# A helical minibinder for bacterial single-stranded DNA-binding protein

Target, a bacterial single-stranded DNA-binding protein: MFCQNLCIFSGRLGSDPEVKEFDWGTVLKFGIAVDMPRMDKTTNTWVNETSWANCEFIESKDNFGKGKGKTIRSLRKGDVVHVHTRFQNKDKFITFRVVDIFPEQKPREDSSYDLGGEPRSQRPAV

Starting binder, 77 residues: ESLRARIDRVLRQMRRYLRQAADNDNADYQPTLDLYALAEFAEQFLQEDGDGDEEGQEQILRYALQYFRRFLRSLQQ

Backbone model:
């Protein structure tokens, strides 16, 4: 089989991942905003053109709480990720099935308060 | 025939019915959504490790038939 279907992009989560559970496993869904900056020659300013990618990750119950699923569950709106995906048509729209996901490595927070940094907080549970 | 070929046939039939459901505005119907999710799970499994995991293939076929029958039964009501 000589089919290639690999879409690689990076962006920020538009919302916290959605979780849907089944007796065979779990489906995790999230949207990624992919920015494509360009120069607007009319105004001599940079503008961002944003494309949205609907991503899904499917996890069997044997892999629950492990690997990529655990990583995705820890993501929050605004987090930057790099994804390797395969696109699929779902009727009238395209979905990107996650093969690999790499959250952008954040600098380790220094426990010293003289740096003025603020810890990244998790969203409140609802 | 082979287990993989049976799974591929079932998935093809499921996708045909799912396309028809979308055309008839049944995309939000819960049995349709459940069948979509299973089809995606099965396709991902086959792409990652499916050919080398006969037990996984048997489980996939069992779930596929279960969810497909549930979906088809829902269309008769």
């Amino acid at each position: 089989m000589f089919c290639q279907n690999l879409c690689i992009f990076s962006g920020r989560l538009g919302s916290d991942p959605e979780v849907k559970e089944f007796d065979w496993g779990t489906v995790l869904k999230f949207g990624i905003a992919v920015d494509m900056p360009r120069m607007d020659k009319t105004t001599n300013t940079w503008v961002n053109e944003t494309s949205w990618a609907n991503c899904e990750f499917i996890e069997s119950k044997d892999n629950f709480g492990k690997g990529k699923g655990k990583t995705i569950r820890s993501l929050r709106k605004g987090d930057v990720v790099h994804v390797h995906t395969r696109f699929q048509n779902k009727d009238k729209f395209i979905t990107f099935r996650v093969v690999d996901i790499f959250p952008e490595q954040k600098p380790r927070e220094d426990s010293s308060y003289d740096l003025g940094g603020e810890p990244r907080s998790q969203r409140p549970a609802v | 025939e082979s287990l993989r070929a049976r799974i591929d046939r079932v998935l093809r039939q499921m996708r045909r019915y799912l396309r028809q459901a979308a055309d008839n505005d049944n995309a939000d119907y819960q049995p349709t959504l459940d069948l979509y999710a299973l089809a995606e799970f099965a396709e991902q499994f086959l792409q990652e490790d499916g050919d080398g995991d006969e037990e996984g293939q048997e489980q996939i076929l069992r779930y596929a038939l279960q969810y497909f029958r549930r979906f088809l039964r829902s269309l008769q009501q």

The target site spans several strands and loops. It offers a hydrophobic patch (F22, W24, V27 and I58), basic residues (including K20, K29, K90, K92 and R97) and acidic ones (D23, E56 and D91). The starting binder lays helix 2 across this surface, while helix 3 meets the target's D23 and W24 and helix 1 touches its D91.

Every structure and every effect on binding described here comes from computation, not from experiment. Each mutant is built on the baseline, meaning the best design so far, and compared with it. Changes always refer to binder residues.

## Helices 2 and 3 along the target's strands and loops

What does Q47E do to the interaction with the target?

Prediction: It tightens the interaction. The binder's Q47, on helix 2, forms a hydrogen bond with the target's R97, and glutamate turns this into a salt bridge. A side chain of similar length that adds a complementary charge probably suits the arginine better. Q47E joins the baseline.

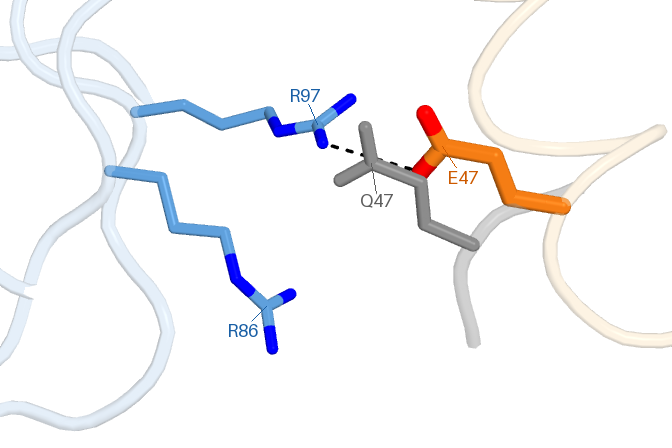
Q47E beside the target's R86 and R97, with the old side chain gray, the new one orange and target residues blue. Each close-up shows one of several predicted models, with close polar atoms joined by dashes; a bond that most other predictions lack is treated as absent in the text.

Suppose Q30L/Y63G were introduced into the binder. What would happen to its binding?

Prediction: It would probably weaken greatly. In the baseline, Q30 on helix 2 only grazes the target's K20, while Y63 on helix 3 lies against the target's D23 and W24 and hydrogen-bonds to the D23 backbone. The mutant cannot be placed reliably on the target. Glycine removes the ring and tends to destabilize helices, but this pair cannot separate that effect from the leucine's.

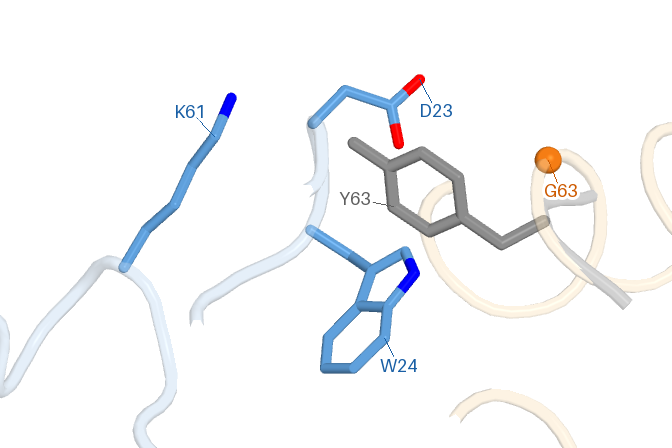
Y63G, overlaid on the baseline pose, with the target's D23, W24 and K61.

Does D34Q make this binder a better binder?

Prediction: No, a far worse one. D34 on helix 2 rests against the target's F22, and with glutamine the model finds no dependable binding position. That contact alone hardly explains so large an effect. D34 pairs with the target's K20 in the starting design, so the lost charge may matter.

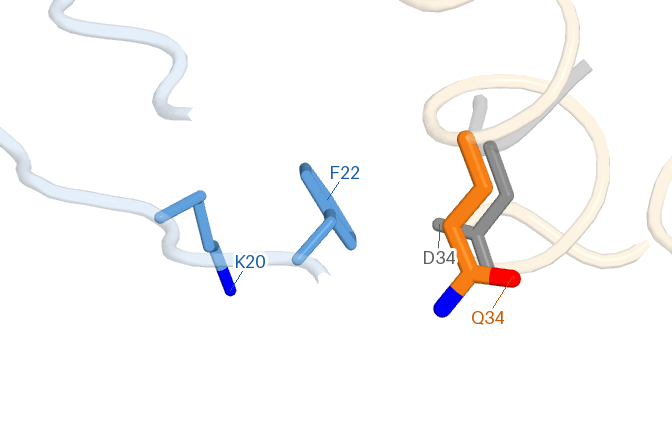
D34Q with the target's K20 and F22.

What does Y63S do to the interaction?

Prediction: It loosens the interaction sharply, leaving the binder's placement uncertain. Serine keeps a hydroxyl but is probably too short to reach the backbone of the target's D23, and it has no ring to set against W24. Here position 63 changes alone, which suggests that the tyrosine is an anchor. The baseline keeps it.

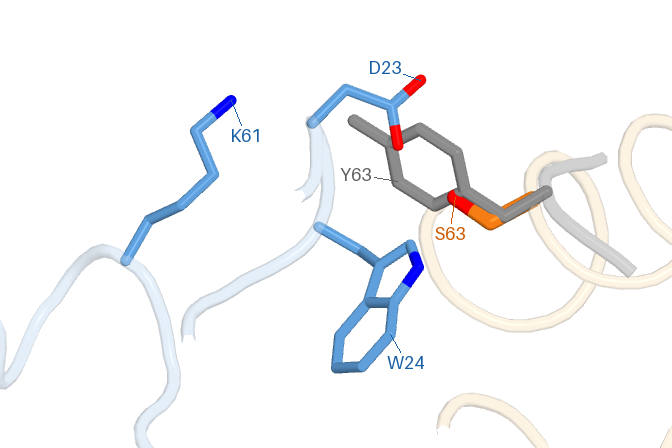
Y63S with the target's D23, W24 and K61.

## The target-facing side of helix 2

Suppose A37L/L38M were introduced. What would happen to binding?

Prediction: It would likely improve. A37 touches the target's F22 and W24, and leucine keeps those contacts while extending to V27. M38 sits against W24, as L38 does. Elsewhere, the binder's Q44 gains a hydrogen bond to the target's R97, and its E40 loses contact with I58. Fuller coverage of the hydrophobic patch is a plausible cause, though neither change is tested alone. Both are carried forward.

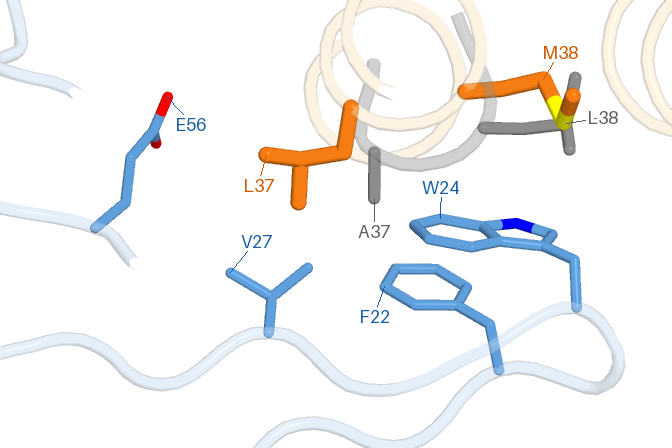
A37L/L38M with the target's F22, W24, V27 and E56.

Does Q30E/L33D make this a better binder?

Prediction: Yes, it does. Q30 only brushes the target's K20, and L33 only brushes its F93. In the mutant, E30 forms a salt bridge with K20, and D33 pairs with K20, K29 and K90. Acidic side chains appear to suit this lysine-rich surface better than neutral ones. The pair enters the baseline, with the credit shared.

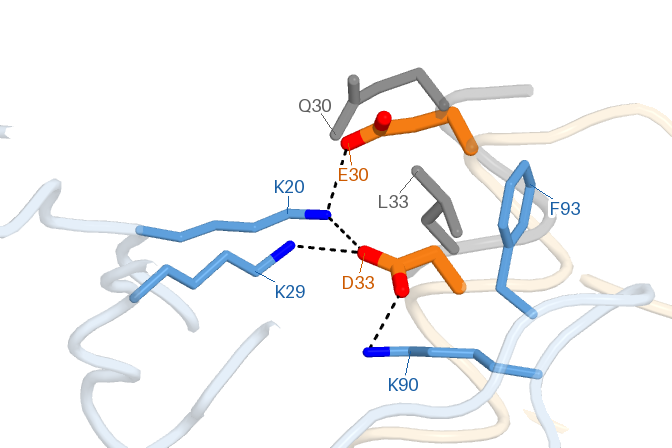
Q30E/L33D with the target's K20, K29, K90 and F93.

What does F41L/Y67F do to the interaction?

Prediction: It loosens the interaction severely, and no trustworthy arrangement of the complex emerges. In the baseline, F41 on helix 2 nestles against the target's W24, I58 and S60. Y67 on helix 3 touches the target's F22, D23 and W24 and hydrogen-bonds to D23. Leucine offers less surface than the ring it replaces, and phenylalanine lacks tyrosine's hydroxyl. Either loss, or both, could be responsible.

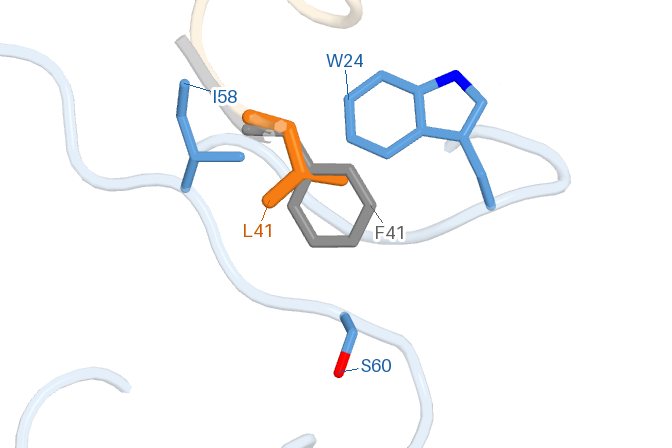
F41L with the target's W24, I58 and S60.

## The binder's loop and the middle of helix 2

Suppose D25N were introduced. What would happen to binding?

Prediction: It would likely improve. D25, in the loop between helices 1 and 2, forms a salt bridge with the target's K92, and asparagine makes a hydrogen bond there instead. The binder also loses the salt bridges from D33 to the target's K90 and from E47 to its R86. These contacts do not explain the gain, a reminder that more salt bridges need not mean a better design. D25N joins the baseline.

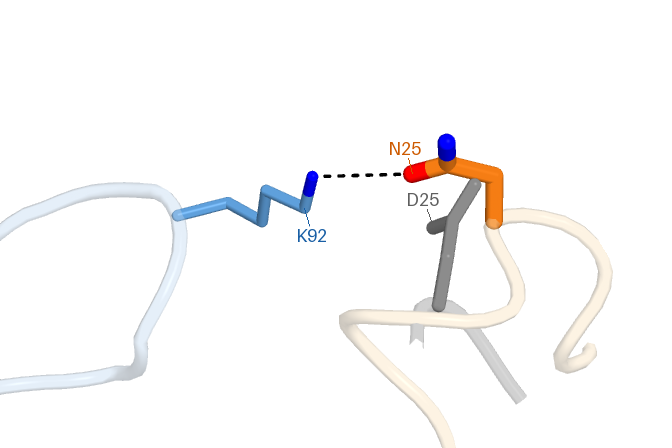
D25N with the target's K92.

Does Y36R make this a better binder?

Prediction: No, it is about the same. Y36 leans on the target's K90 and hydrogen-bonds to the K90 backbone and to D91. Arginine instead pairs with the target's E56 and touches F93, but sits near the positive K29.

The binder's R15 also comes against the target's K90 and D91, bringing more like charges together. Its E30 loses the K20 salt bridge, and its E40 leaves both Q88 and the similarly charged E56. Gains and losses seem to cancel, and the baseline keeps Y36.

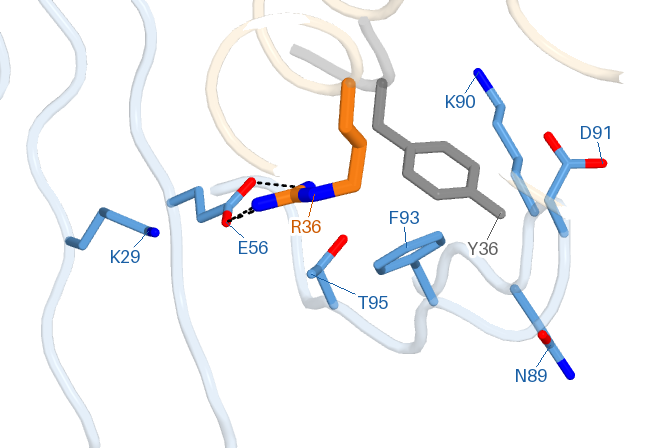
Y36R with target residues including K29, E56, K90, D91 and F93.

What does L37Y do to the interaction?

Prediction: It loosens the interaction. Tyrosine keeps leucine's contacts with the target's F22, W24 and V27, reaches K90 and hydrogen-bonds to E56. However, the binder's E30 loses its salt bridge with K20, D33 trades K29 for K90, and A22 comes away from K92. The larger ring may shift the binder enough to disturb its neighbors, so leucine stays.

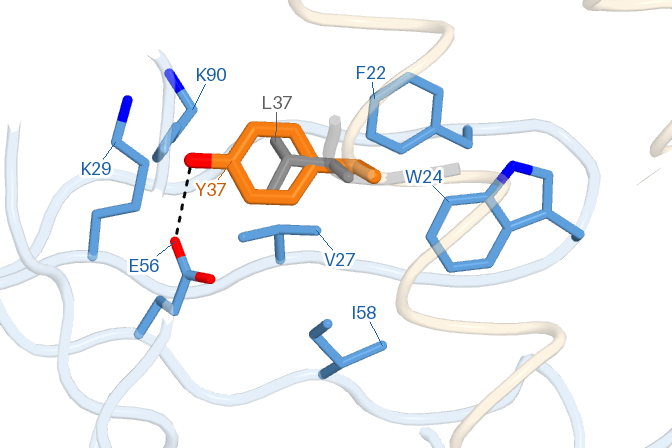
L37Y with target residues including F22, W24, V27, E56 and K90.

## Helix 1, helix 3 and their neighbors

Suppose L18I/Y67M were introduced. What would happen to binding?

Prediction: It would probably weaken greatly. L18 on helix 1 skims the target's D91, while isoleucine makes no consistent contact. M67 still lies against the target's F22 and W24 but loses the hydrogen bond to D23.

Other contacts shift too. The binder's A22, E30 and Y36 lose links to the target's K92, K20 and K90 backbone, respectively, while D33, E47 and Y63 gain links to K90, R86 and K61. The missing hydroxyl is a plausible cause, but L18I may contribute.

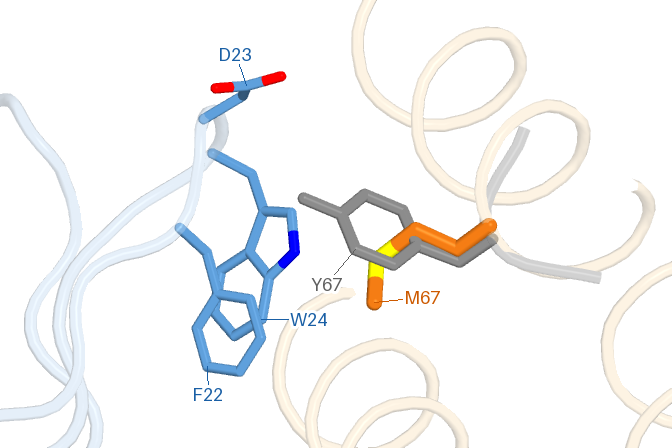
Y67M with the target's F22, D23 and W24.

Does R19N/E40D make this a better binder?

Prediction: No, a much worse one, with no reliably modelled position on the target. R19 on helix 1 has only a glancing contact with the target's D91. E40 on helix 2 touches Q88 and forms a salt bridge with K90, although it lies near the negative E56. Aspartate keeps the charge but may be too short for that bridge. The effect of R19N cannot be separated out.

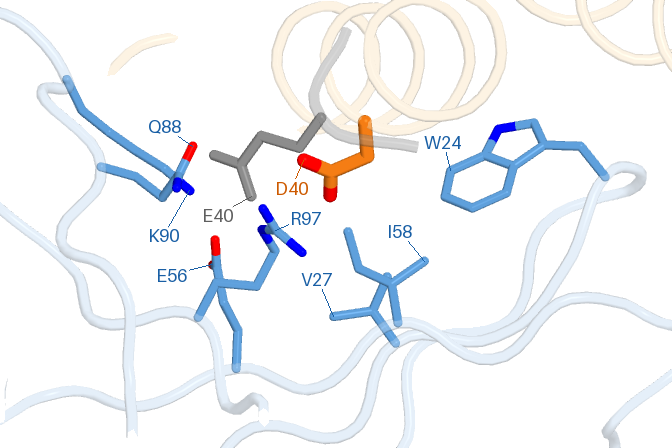
E40D, overlaid on the baseline pose, with target residues including E56, Q88 and K90.

What does N25P/Y67F do to the interaction?

Prediction: It loosens the interaction considerably. Proline gives up N25's hydrogen bond to the target's K92 and restricts the loop backbone. F67 keeps its contacts with the target's F22 and W24 but cannot hydrogen-bond to D23, and the neighboring Q66 loses its own bond to D23. New salt bridges from the binder's D33 to K90 and E47 to R86 do not compensate. Again the evidence points toward the tyrosine hydroxyl without isolating it.

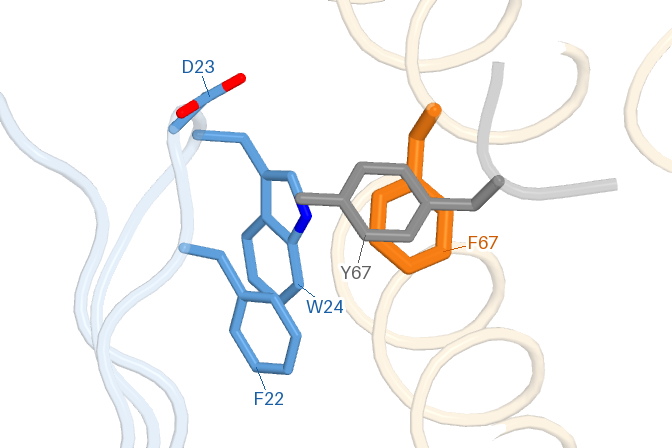
Y67F with the target's F22, D23 and W24.

## Around the target's lysines and its Q88 region

Suppose R19E/D33L were introduced. What would happen to binding?

Prediction: It would probably weaken a great deal. E19 loses arginine's light touch on the target's D91, and L33 gives up the salt bridges with K20 and K29. Neither holds a lasting contact. The binder's A22 also leaves K92, Y36 loses its bond to the K90 backbone, and L37 leaves W24. Both changes shift the charge unfavorably for the nearby target residues, so both may contribute.

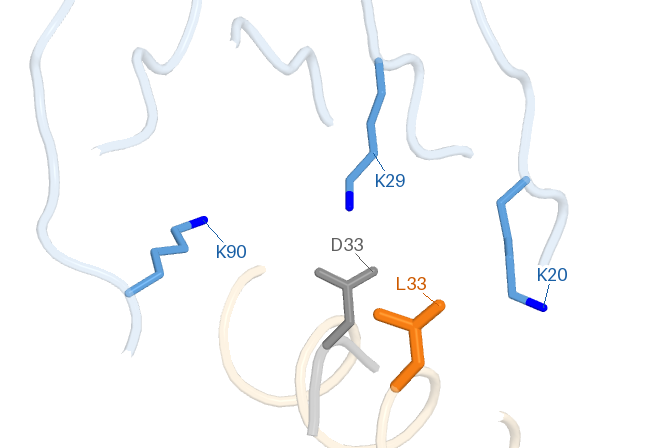
D33L with the target's K20, K29 and K90.

Does D33W/Y67L make this a better binder?

Prediction: No, a far worse one, whose placement on the target is unresolved. Tryptophan puts a bulky neutral ring where D33 pairs with the target's K20 and K29. Leucine removes the ring that Y67 sets against F22 and W24, along with the hydroxyl that bonds to D23. With separate parts of the interface altered, the blame cannot be assigned.

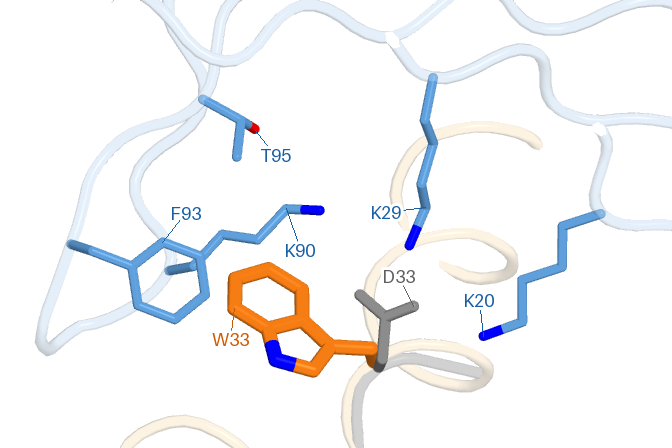
D33W, overlaid on the baseline pose, with target residues including K20, K29 and K90.

What does D34Q do to the interaction now that the baseline carries E30 and D33?

Prediction: It loosens the interaction drastically, and again the model cannot settle on a bound arrangement. In this baseline, D34 both touches the target's F22 and forms a salt bridge with K20. Nearby acids evidently cannot stand in for it. The same result in two backgrounds suggests that this position needs aspartate's charge, its compact shape or both.

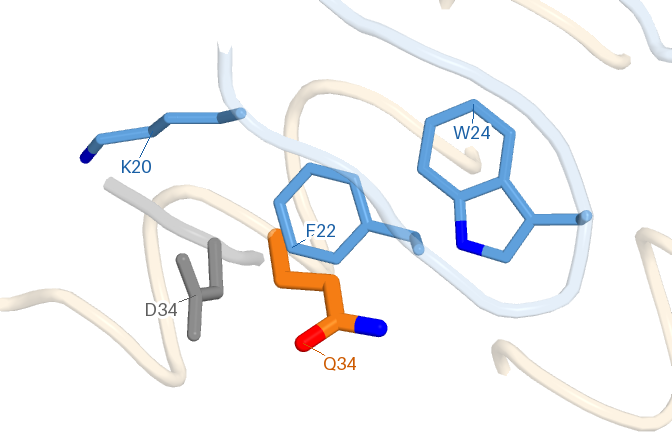
D34Q with the target's K20, F22 and W24.

Suppose R15A were introduced. What would happen to binding?

Prediction: It would probably weaken greatly, with no credible bound position remaining. R15 on helix 1 makes only marginal contact with the target's Q88 and N89, which does not account for the result. The arginine might support the binder's own fold or its orientation, but that is conjecture.

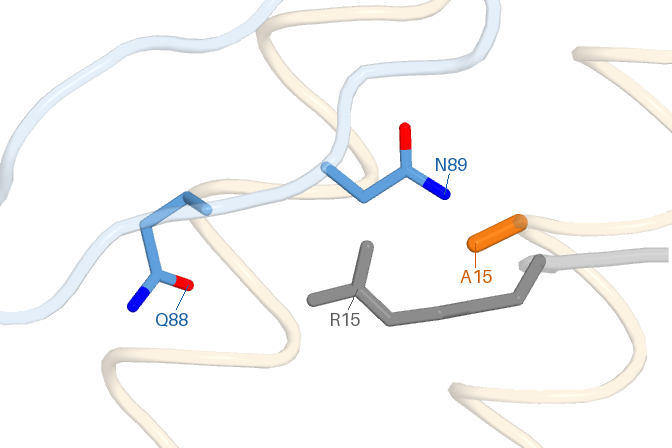
R15A, overlaid on the baseline pose, with the target's Q88 and N89.

Does E30S/D33N make this a better binder?

Prediction: No, a much worse one. S30 loses the salt bridge with the target's K20. N33 merely grazes K20, K29 and K90, where aspartate pairs with K20 and K29.

The binder's D28 gains a backbone hydrogen bond to K20 but approaches the target's negative E18. Its A22 leaves K92, Y36 loses its bond to the K90 backbone, and E40 loses its K90 salt bridge. Both replacements are polar, so this patch appears to call for negative charge as well as polarity.

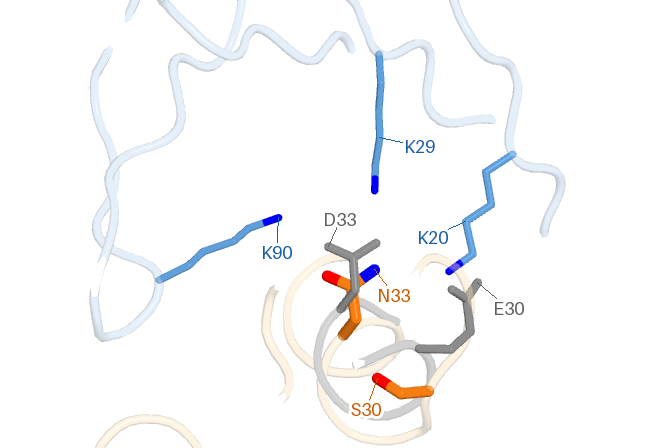
E30S/D33N with the target's K20, K29 and K90.

## What this target wants from a binder

The best design carries D25N/Q30E/L33D/A37L/L38M/Q47E. It is predicted to bind far better than the starting design, with a confidently modelled interface.

Its sequence: ESLRARIDRVLRQMRRYLRQAADNNNADYEPTDDLYLMAEFAEQFLEEDGDGDEEGQEQILRYALQYFRRFLRSLQQ

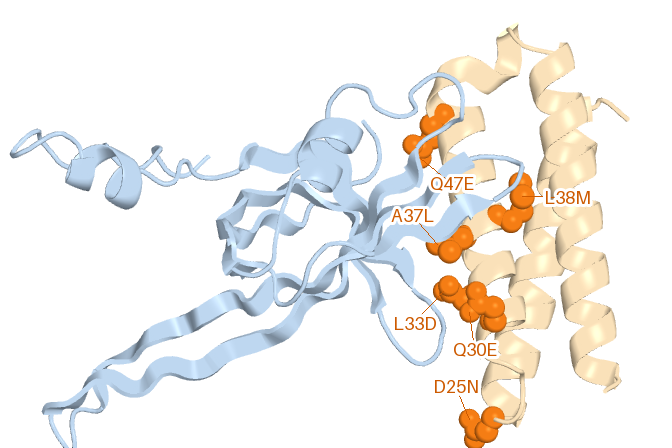
The whole final complex, with the target pale blue, the binder pale orange and side chains that differ from the start shown as orange spheres.

The predictions favor a hydrophobic center on the target's F22, W24, V27 and I58, supplied by the binder's L37, M38 and F41. Leucine fares better than tyrosine at position 37. On helix 3, they favor tyrosines at 63 and 67, whose rings meet the target's W24 and which also hydrogen-bond to D23. The evidence is firmer for Y63, since F41 and Y67 change only in pairs.

Beside that center, they favor acids at binder positions 30, 33 and 34 facing the target's K20 and K29, and a glutamate at 40 reaching K90. Glutamate at 47 helps when introduced, although it is not among the final design's main contacts. Neutral asparagine is preferred to aspartate at 25, near the target's K92, and position 36 accepts either tyrosine or arginine.

The predictions argue against neutralizing the acidic cluster, shrinking the aromatic side chains or removing their hydroxyls. They also warn against treating a residue with little target contact, such as the binder's R15, as expendable.